# Nanobody design against the MftR C-terminal domain

The target was an MftR C-terminal domain-containing protein from Actinomycetes.

Target sequence: MQAALRILDAELTAMTAGLAASGDPDSAIAGYRRFGELIDATPSLRAYQSDTMDRFVTVAAELLAERVGLSPGDPEPQIAAAALLGLWRVQFQSLRRHLATTSDPAKLHNEVTTDVRRAARLIENGLTSSWPS

Starting nanobody, numbered sequentially rather than by an antibody scheme: QVQLVESGGGLVRPGGSLRLSCAASGSGFDLLTVGWYRQAPGKQRELVARINLFGEIKYADSVKGRFTISRDNAKNAVYLQMNSLKPEDTAVYYCNAGGLFTPGIGYWGQGTQVTVSS

All structures and binding outcomes here were computed, and no affinity was measured.

## 1. p.Leu32Pro + p.Leu100Phe

In the starting nanobody, the first template, Leu32 in CDR1 rested against target Ala10 and Ala14, and Leu100 in CDR3 against target Phe56. The pair of changes was predicted to be strongly deleterious, and no reliable complex emerged. Proline may have distorted CDR1, or phenylalanine crowded the interface.

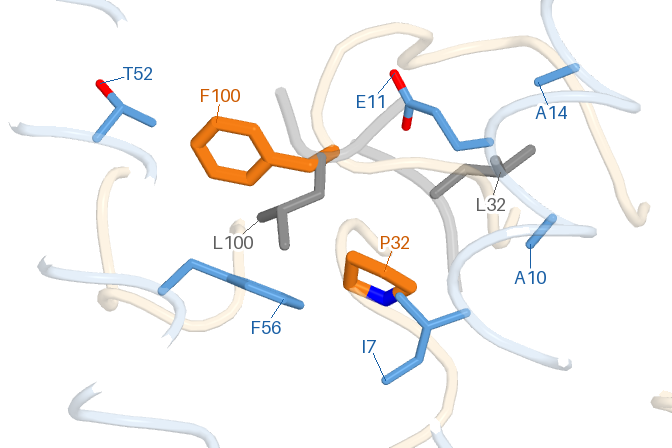
The p.Leu32Pro + p.Leu100Phe sites near target Ala10, Ala14 and Phe56, with old side chains gray, new ones orange and target residues blue. These views use one predicted model apiece and draw its polar contacts as dashes; the text follows the consensus of the predictions, so the two can differ.

## 2. p.Leu31Glu + p.Phe101Ile + p.Thr102Asn

Leu31 in CDR1 touched target Arg6, Ile7 and Ala10. In CDR3, Phe101 met target Met53, Phe56 and Trp88, while Thr102 met target Met15. This mutant was computed to be unfavorable, and its placement was uncertain. Adding polar groups at largely nonpolar contacts may have cost packing.

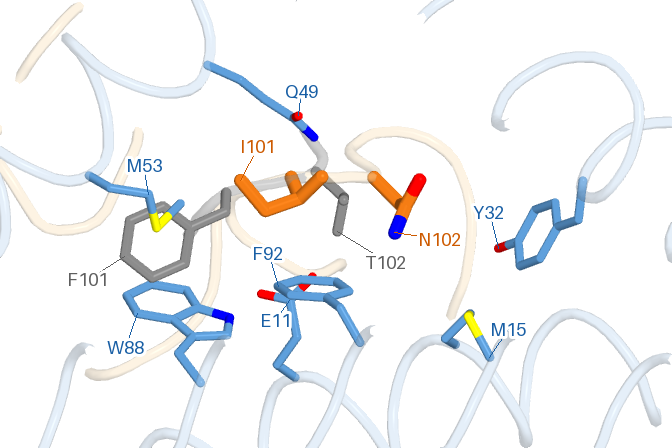
The p.Phe101Ile and p.Thr102Asn sites beside target Met15, Met53 and Trp88.

## 3. p.Gly104Trp

Gly104 in CDR3 had no lasting contact with the target. Tryptophan there was predicted to be beneficial, and the mutant became the template. The indole lay against target Phe35, while binder Thr102 gained target Tyr32 and binder Ile105 gained target Leu19. Covering more hydrophobic surface probably explained the gain.

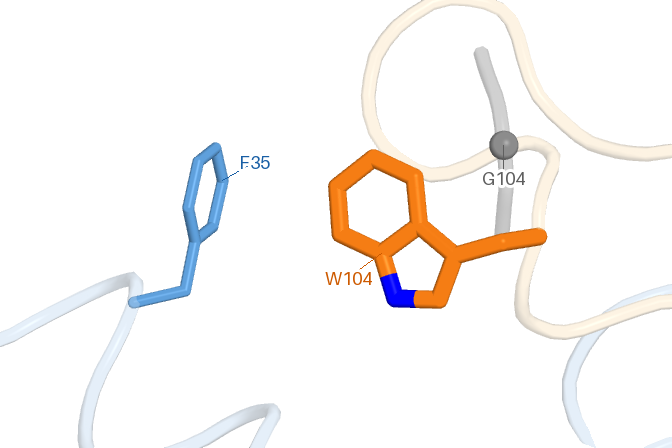
The p.Gly104Trp site next to target Phe35.

## 4. p.Gly28Phe + p.Asn52Leu

Gly28 in CDR1 only grazed target Ala10, and Asn52 in CDR2 made no consistent contact. Together the changes were computed to be highly unfavorable, leaving no trustworthy binding mode. The contacts offered no explanation, though glycine and asparagine often support loop conformations that hydrophobic residues cannot.

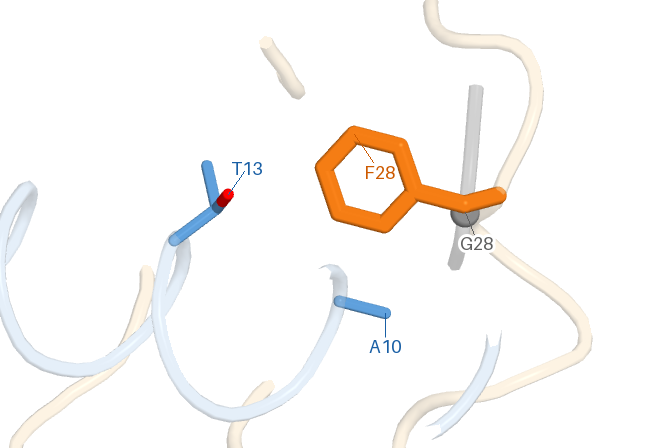
The p.Gly28Phe site near target Ala10 and Thr13.

## 5. p.Phe101Met + p.Trp104Gly + p.Ile105Phe

In the template's CDR3, Phe101 contacted target Gln49, Thr52 and Met53, Trp104 contacted target Phe35, and Ile105 contacted target Met15, Leu19 and Tyr32. The combination was computed to be favorable and became the template, with glycine restored at 104.

Met101 kept the old partners and added target Trp88. Gly104 made no stable contact, but Phe105 nestled among target Met15, Gly31, Tyr32 and Phe35. The ring at 105 may have taken over the tryptophan's role while flexible methionine reached further in, although no change could be credited alone.

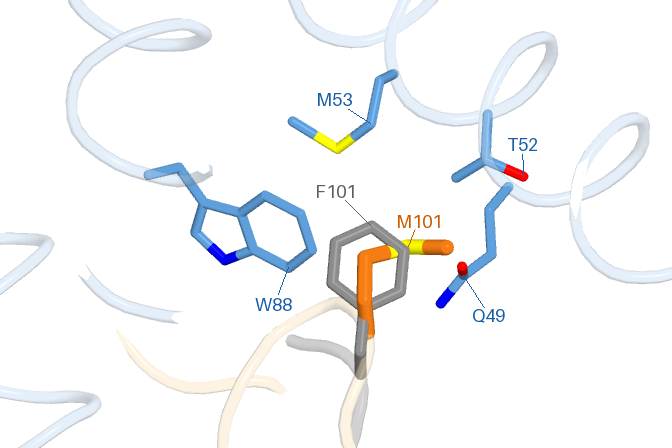
The p.Phe101Met site among target Gln49, Thr52, Met53 and Trp88.

## 6. p.Phe54Leu

Phe54 in CDR2 sat against target Phe56 and Val59. Leucine was predicted to be neutral, so the template kept phenylalanine. Leu54 held both contacts, and binder Leu53 also reached target Phe56. In this setting, a smaller hydrophobic side chain apparently sufficed.

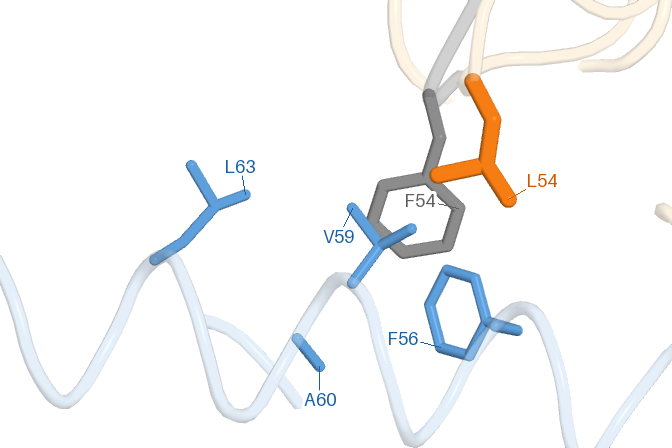
The p.Phe54Leu site beside target Phe56 and Val59.

## 7. p.Ala97Ser + p.Leu100Met + p.Phe105Asn

In CDR3, Ala97 brushed target Ala14, the Leu100 backbone hydrogen-bonded to target Glu11, and Phe105 lay among target Met15, Gly31, Tyr32 and Phe35. The mutant was predicted to be severely deleterious.

The nanobody shifted, and its Leu31 left target Arg6 and Ala10. Ser97 had no persistent partner, while Met100 kept the backbone bond and met target Ile7, Phe56 and Trp88. Asn105 touched only target Gly18, making the loss of aromatic packing a plausible cause.

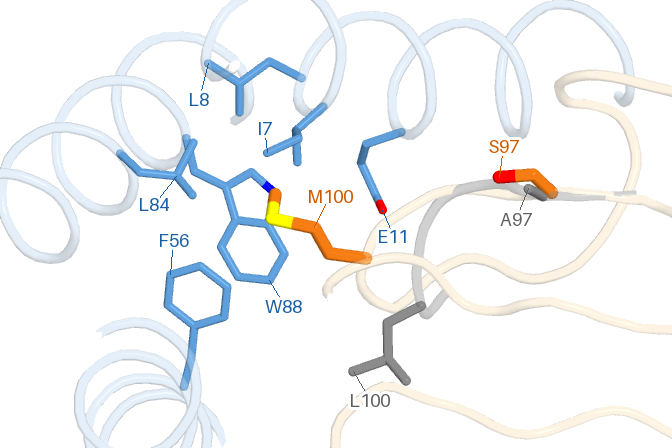
The p.Leu100Met and p.Ala97Ser sites, with the old binder laid onto the new pose and target Ile7, Glu11, Phe56 and Trp88 drawn.

## 8. p.Glu56Leu + p.Thr102Ser

Glu56 in CDR2 formed a salt bridge with target Arg55, and Thr102 in CDR3 leaned on target Met15. These changes were predicted to be beneficial, and both were carried into the template.

Leu56 traded the salt bridge for packing against target Asp51 and Arg55. Ser102 hydrogen-bonded to target Glu11 through both backbone and side chain, and touched target Met15, Phe35 and Phe92. Binder Thr33 and Arg50 newly engaged target Tyr48, the former with a hydrogen bond. Dropping threonine's methyl group may have let CDR3 settle more closely, but the leucine's share was not isolated.

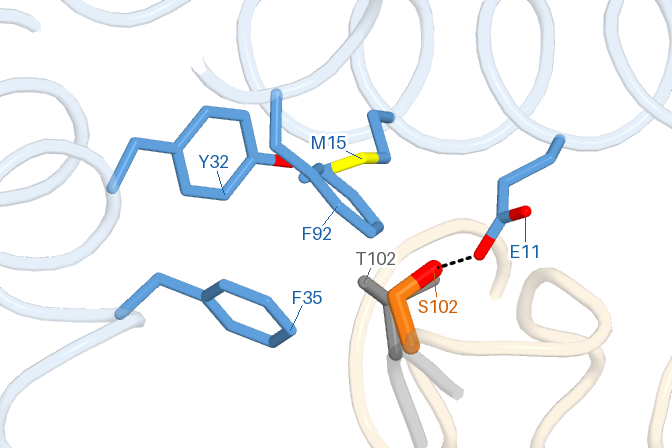
The p.Thr102Ser site with target Glu11, Met15, Phe35 and Phe92.

## 9. p.Gly106Phe

Gly106 in CDR3 lightly touched target Ala14, Met15, Gly18 and Tyr32. Phenylalanine was computed to be very unfavorable, and the complex could not be modelled with confidence. The backbone probably ran too close to the target to leave room for a sizeable side chain.

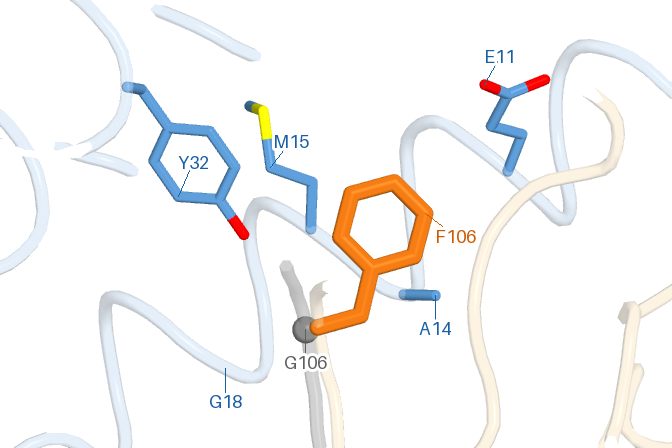
The p.Gly106Phe site near target Ala14, Met15, Gly18 and Tyr32.

## 10. p.Leu32Ile

Leu32 in CDR1 now rested on target Ala10 alone. Its isomer was predicted to be strongly deleterious. Ile32 made no sustained contact, and packing was lost between binder Leu31 and target Ile7, binder Thr33 and target Tyr48, and binder Ser102 and target Phe92. Branching next to the backbone may have unsettled the loop and its neighbors.

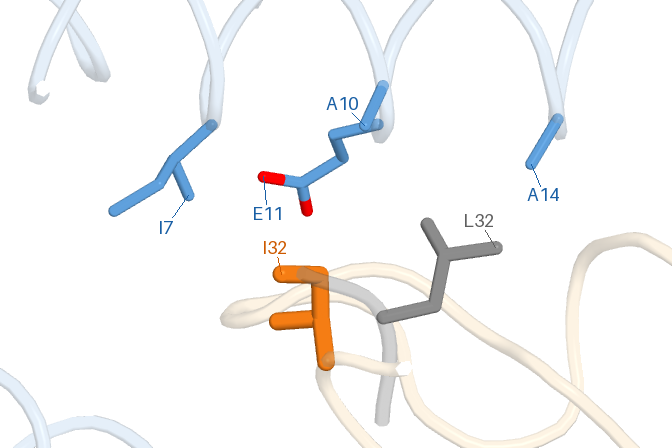
The p.Leu32Ile site near target Ile7, Ala10, Glu11 and Ala14.

## 11. p.Leu32Gly

This change removed the Leu32 side chain that met target Ala10. It was computed to be highly unfavorable, with no dependable pose. Taken with the isoleucine result, this suggested that leucine's particular shape helped hold CDR1 in place.

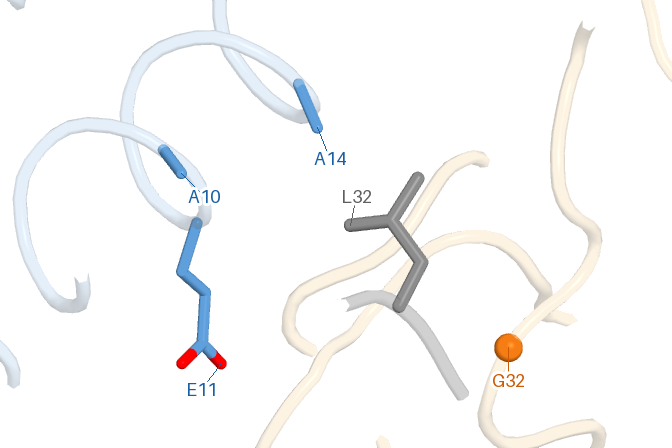
The p.Leu32Gly site near target Ala10, Glu11 and Ala14.

## 12. p.Met101Phe + p.Ser102Thr

Met101 contacted target Thr52, Met53, Trp88 and Phe92, and its backbone bonded to target Glu11 and Gln49. Ser102 bonded to target Glu11 and touched target Met15, Phe35 and Phe92. Restoring both starting residues was predicted to be severely deleterious.

Phe101 met target Thr52, Met53, Phe56 and Trp88, and Thr102 met target Met15 and Tyr32. Neither kept its hydrogen bonds, and binder Thr33 and Arg50 let go of target Tyr48. The bulkier pair probably kept CDR3 from seating fully.

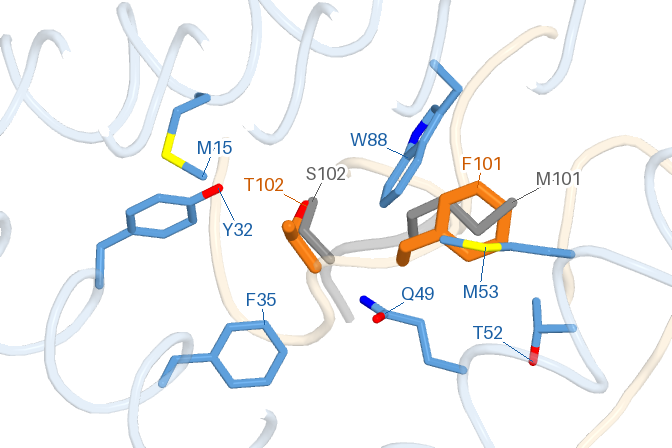
The p.Met101Phe + p.Ser102Thr sites with target Met15, Tyr32, Gln49, Met53 and Trp88.

## 13. p.Phe54Leu + p.Leu100Phe

Phe54 spanned target Thr52, Arg55, Phe56 and Val59. Leu100 touched target Ile7, Thr52 and Trp88, with backbone bonds to target Glu11 and Tyr48. The mutant was computed to be very unfavorable.

Leu54 slid to target Phe56, Val59 and Ala60. Phe100 gained target Met53 and Phe56 but lost target Ile7 and the bond to Tyr48, which binder Thr33 and Arg50 also released. Either change could have disturbed the fit around that tyrosine.

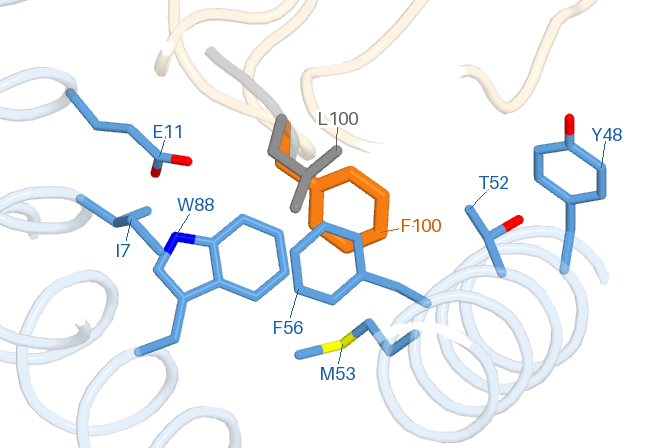
The p.Leu100Phe site among target Ile7, Glu11, Tyr48, Phe56 and Trp88.

## 14. p.Leu32Trp

Here the leucine facing target Ala10 was enlarged. The change was predicted to be strongly deleterious. Trp32 still touched that alanine, but binder Thr33 stopped packing against target Tyr48, and binder Ser102 against target Phe92. Isoleucine had caused the same losses, again suggesting that leucine's shape positioned its neighbors.

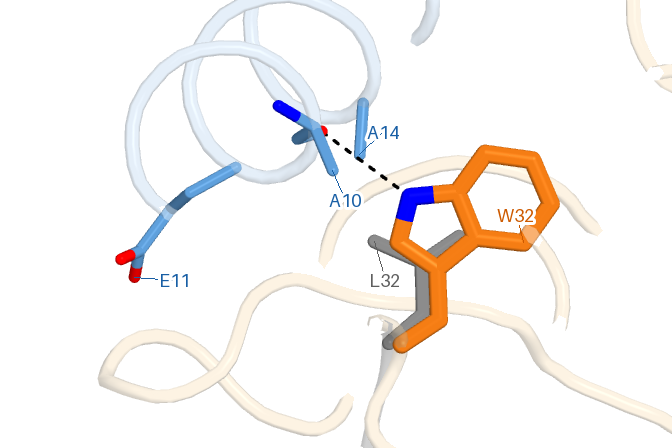
The p.Leu32Trp site beside target Ala10, Glu11 and Ala14.

## 15. p.Phe54Leu

This change returned alone, on a template whose Phe54 covered target Thr52, Arg55, Phe56 and Val59. It was computed to be highly unfavorable. Leu54 kept only target Phe56 and Val59, and binder Thr33 and Arg50 lost target Tyr48.

The same change had been predicted to be neutral in mutant 6, when the ring had fewer partners, so it had apparently since become a support for the interface. This change could also have accounted for mutant 13.

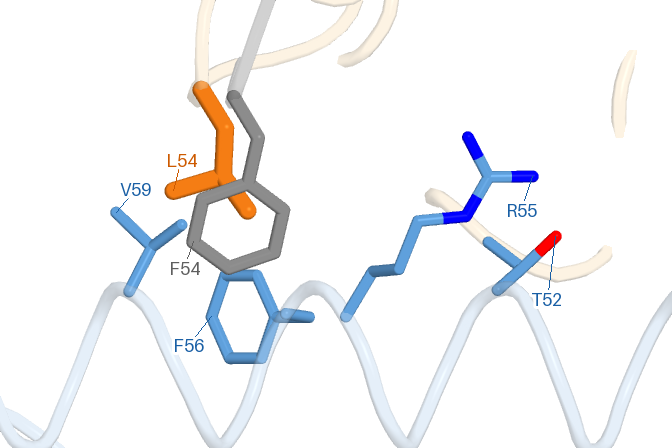
The p.Phe54Leu site with target Thr52, Arg55, Phe56 and Val59.

## 16. p.Leu100Trp + p.Ser102Asn + p.Gly106Asp

In CDR3, Leu100 lay against target Ile7, Thr52 and Trp88, Ser102 bonded to target Glu11, and Gly106 skimmed target Ala14, Met15, Gly18 and Tyr32. The three changes were predicted to be severely deleterious and gave no credible pose. Each added bulk to a closely fitted loop, and the aspartate may also have buried a charge.

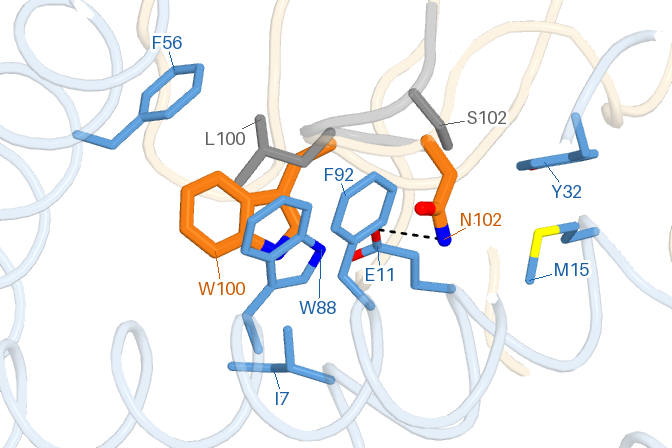
The p.Leu100Trp and p.Ser102Asn sites near target Ile7, Glu11, Met15 and Trp88.

## What the predictions favored

The best design was mutant 8, carrying p.Glu56Leu + p.Phe101Met + p.Thr102Ser + p.Ile105Phe relative to the start. It was predicted to bind far better than the starting nanobody, with a confidently modelled interface.

Final sequence: QVQLVESGGGLVRPGGSLRLSCAASGSGFDLLTVGWYRQAPGKQRELVARINLFGLIKYADSVKGRFTISRDNAKNAVYLQMNSLKPEDTAVYYCNAGGLMSPGFGYWGQGTQVTVSS

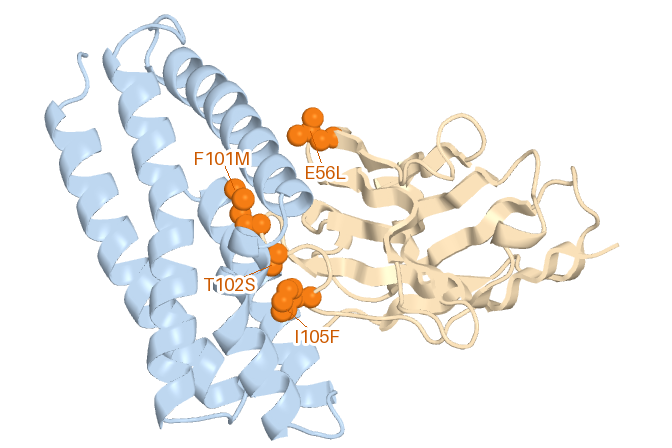
The final complex, with the target pale blue, the binder pale orange and side chains differing from the start as orange spheres.

On this helical surface, the predictions favored a closely fitted, mostly hydrophobic CDR3. Leu100 and flexible Met101 reached target Trp88, and small, polar Ser102 joined them in hydrogen-bonding to target Glu11. Aromatic Phe105 covered target Tyr32, Phe35 and Leu38, and position 106 was best left as glycine.

In CDR1, the models favored leucines at 31 and 32 against the helix bearing target Ala10. In CDR2, they favored the broad ring of Phe54, with Leu56 in place of a salt bridge. Binder Thr33, Arg50 and Asn52 gathered around target Tyr48, and weakening that cluster repeatedly accompanied poorer predicted binding.

The predictions argued against reshaping Leu32, shrinking Phe54 in the final interface or adding bulk at 106. With less certainty, because those changes came in combinations, they also disfavored larger residues at 100 to 102 and a polar one at 105.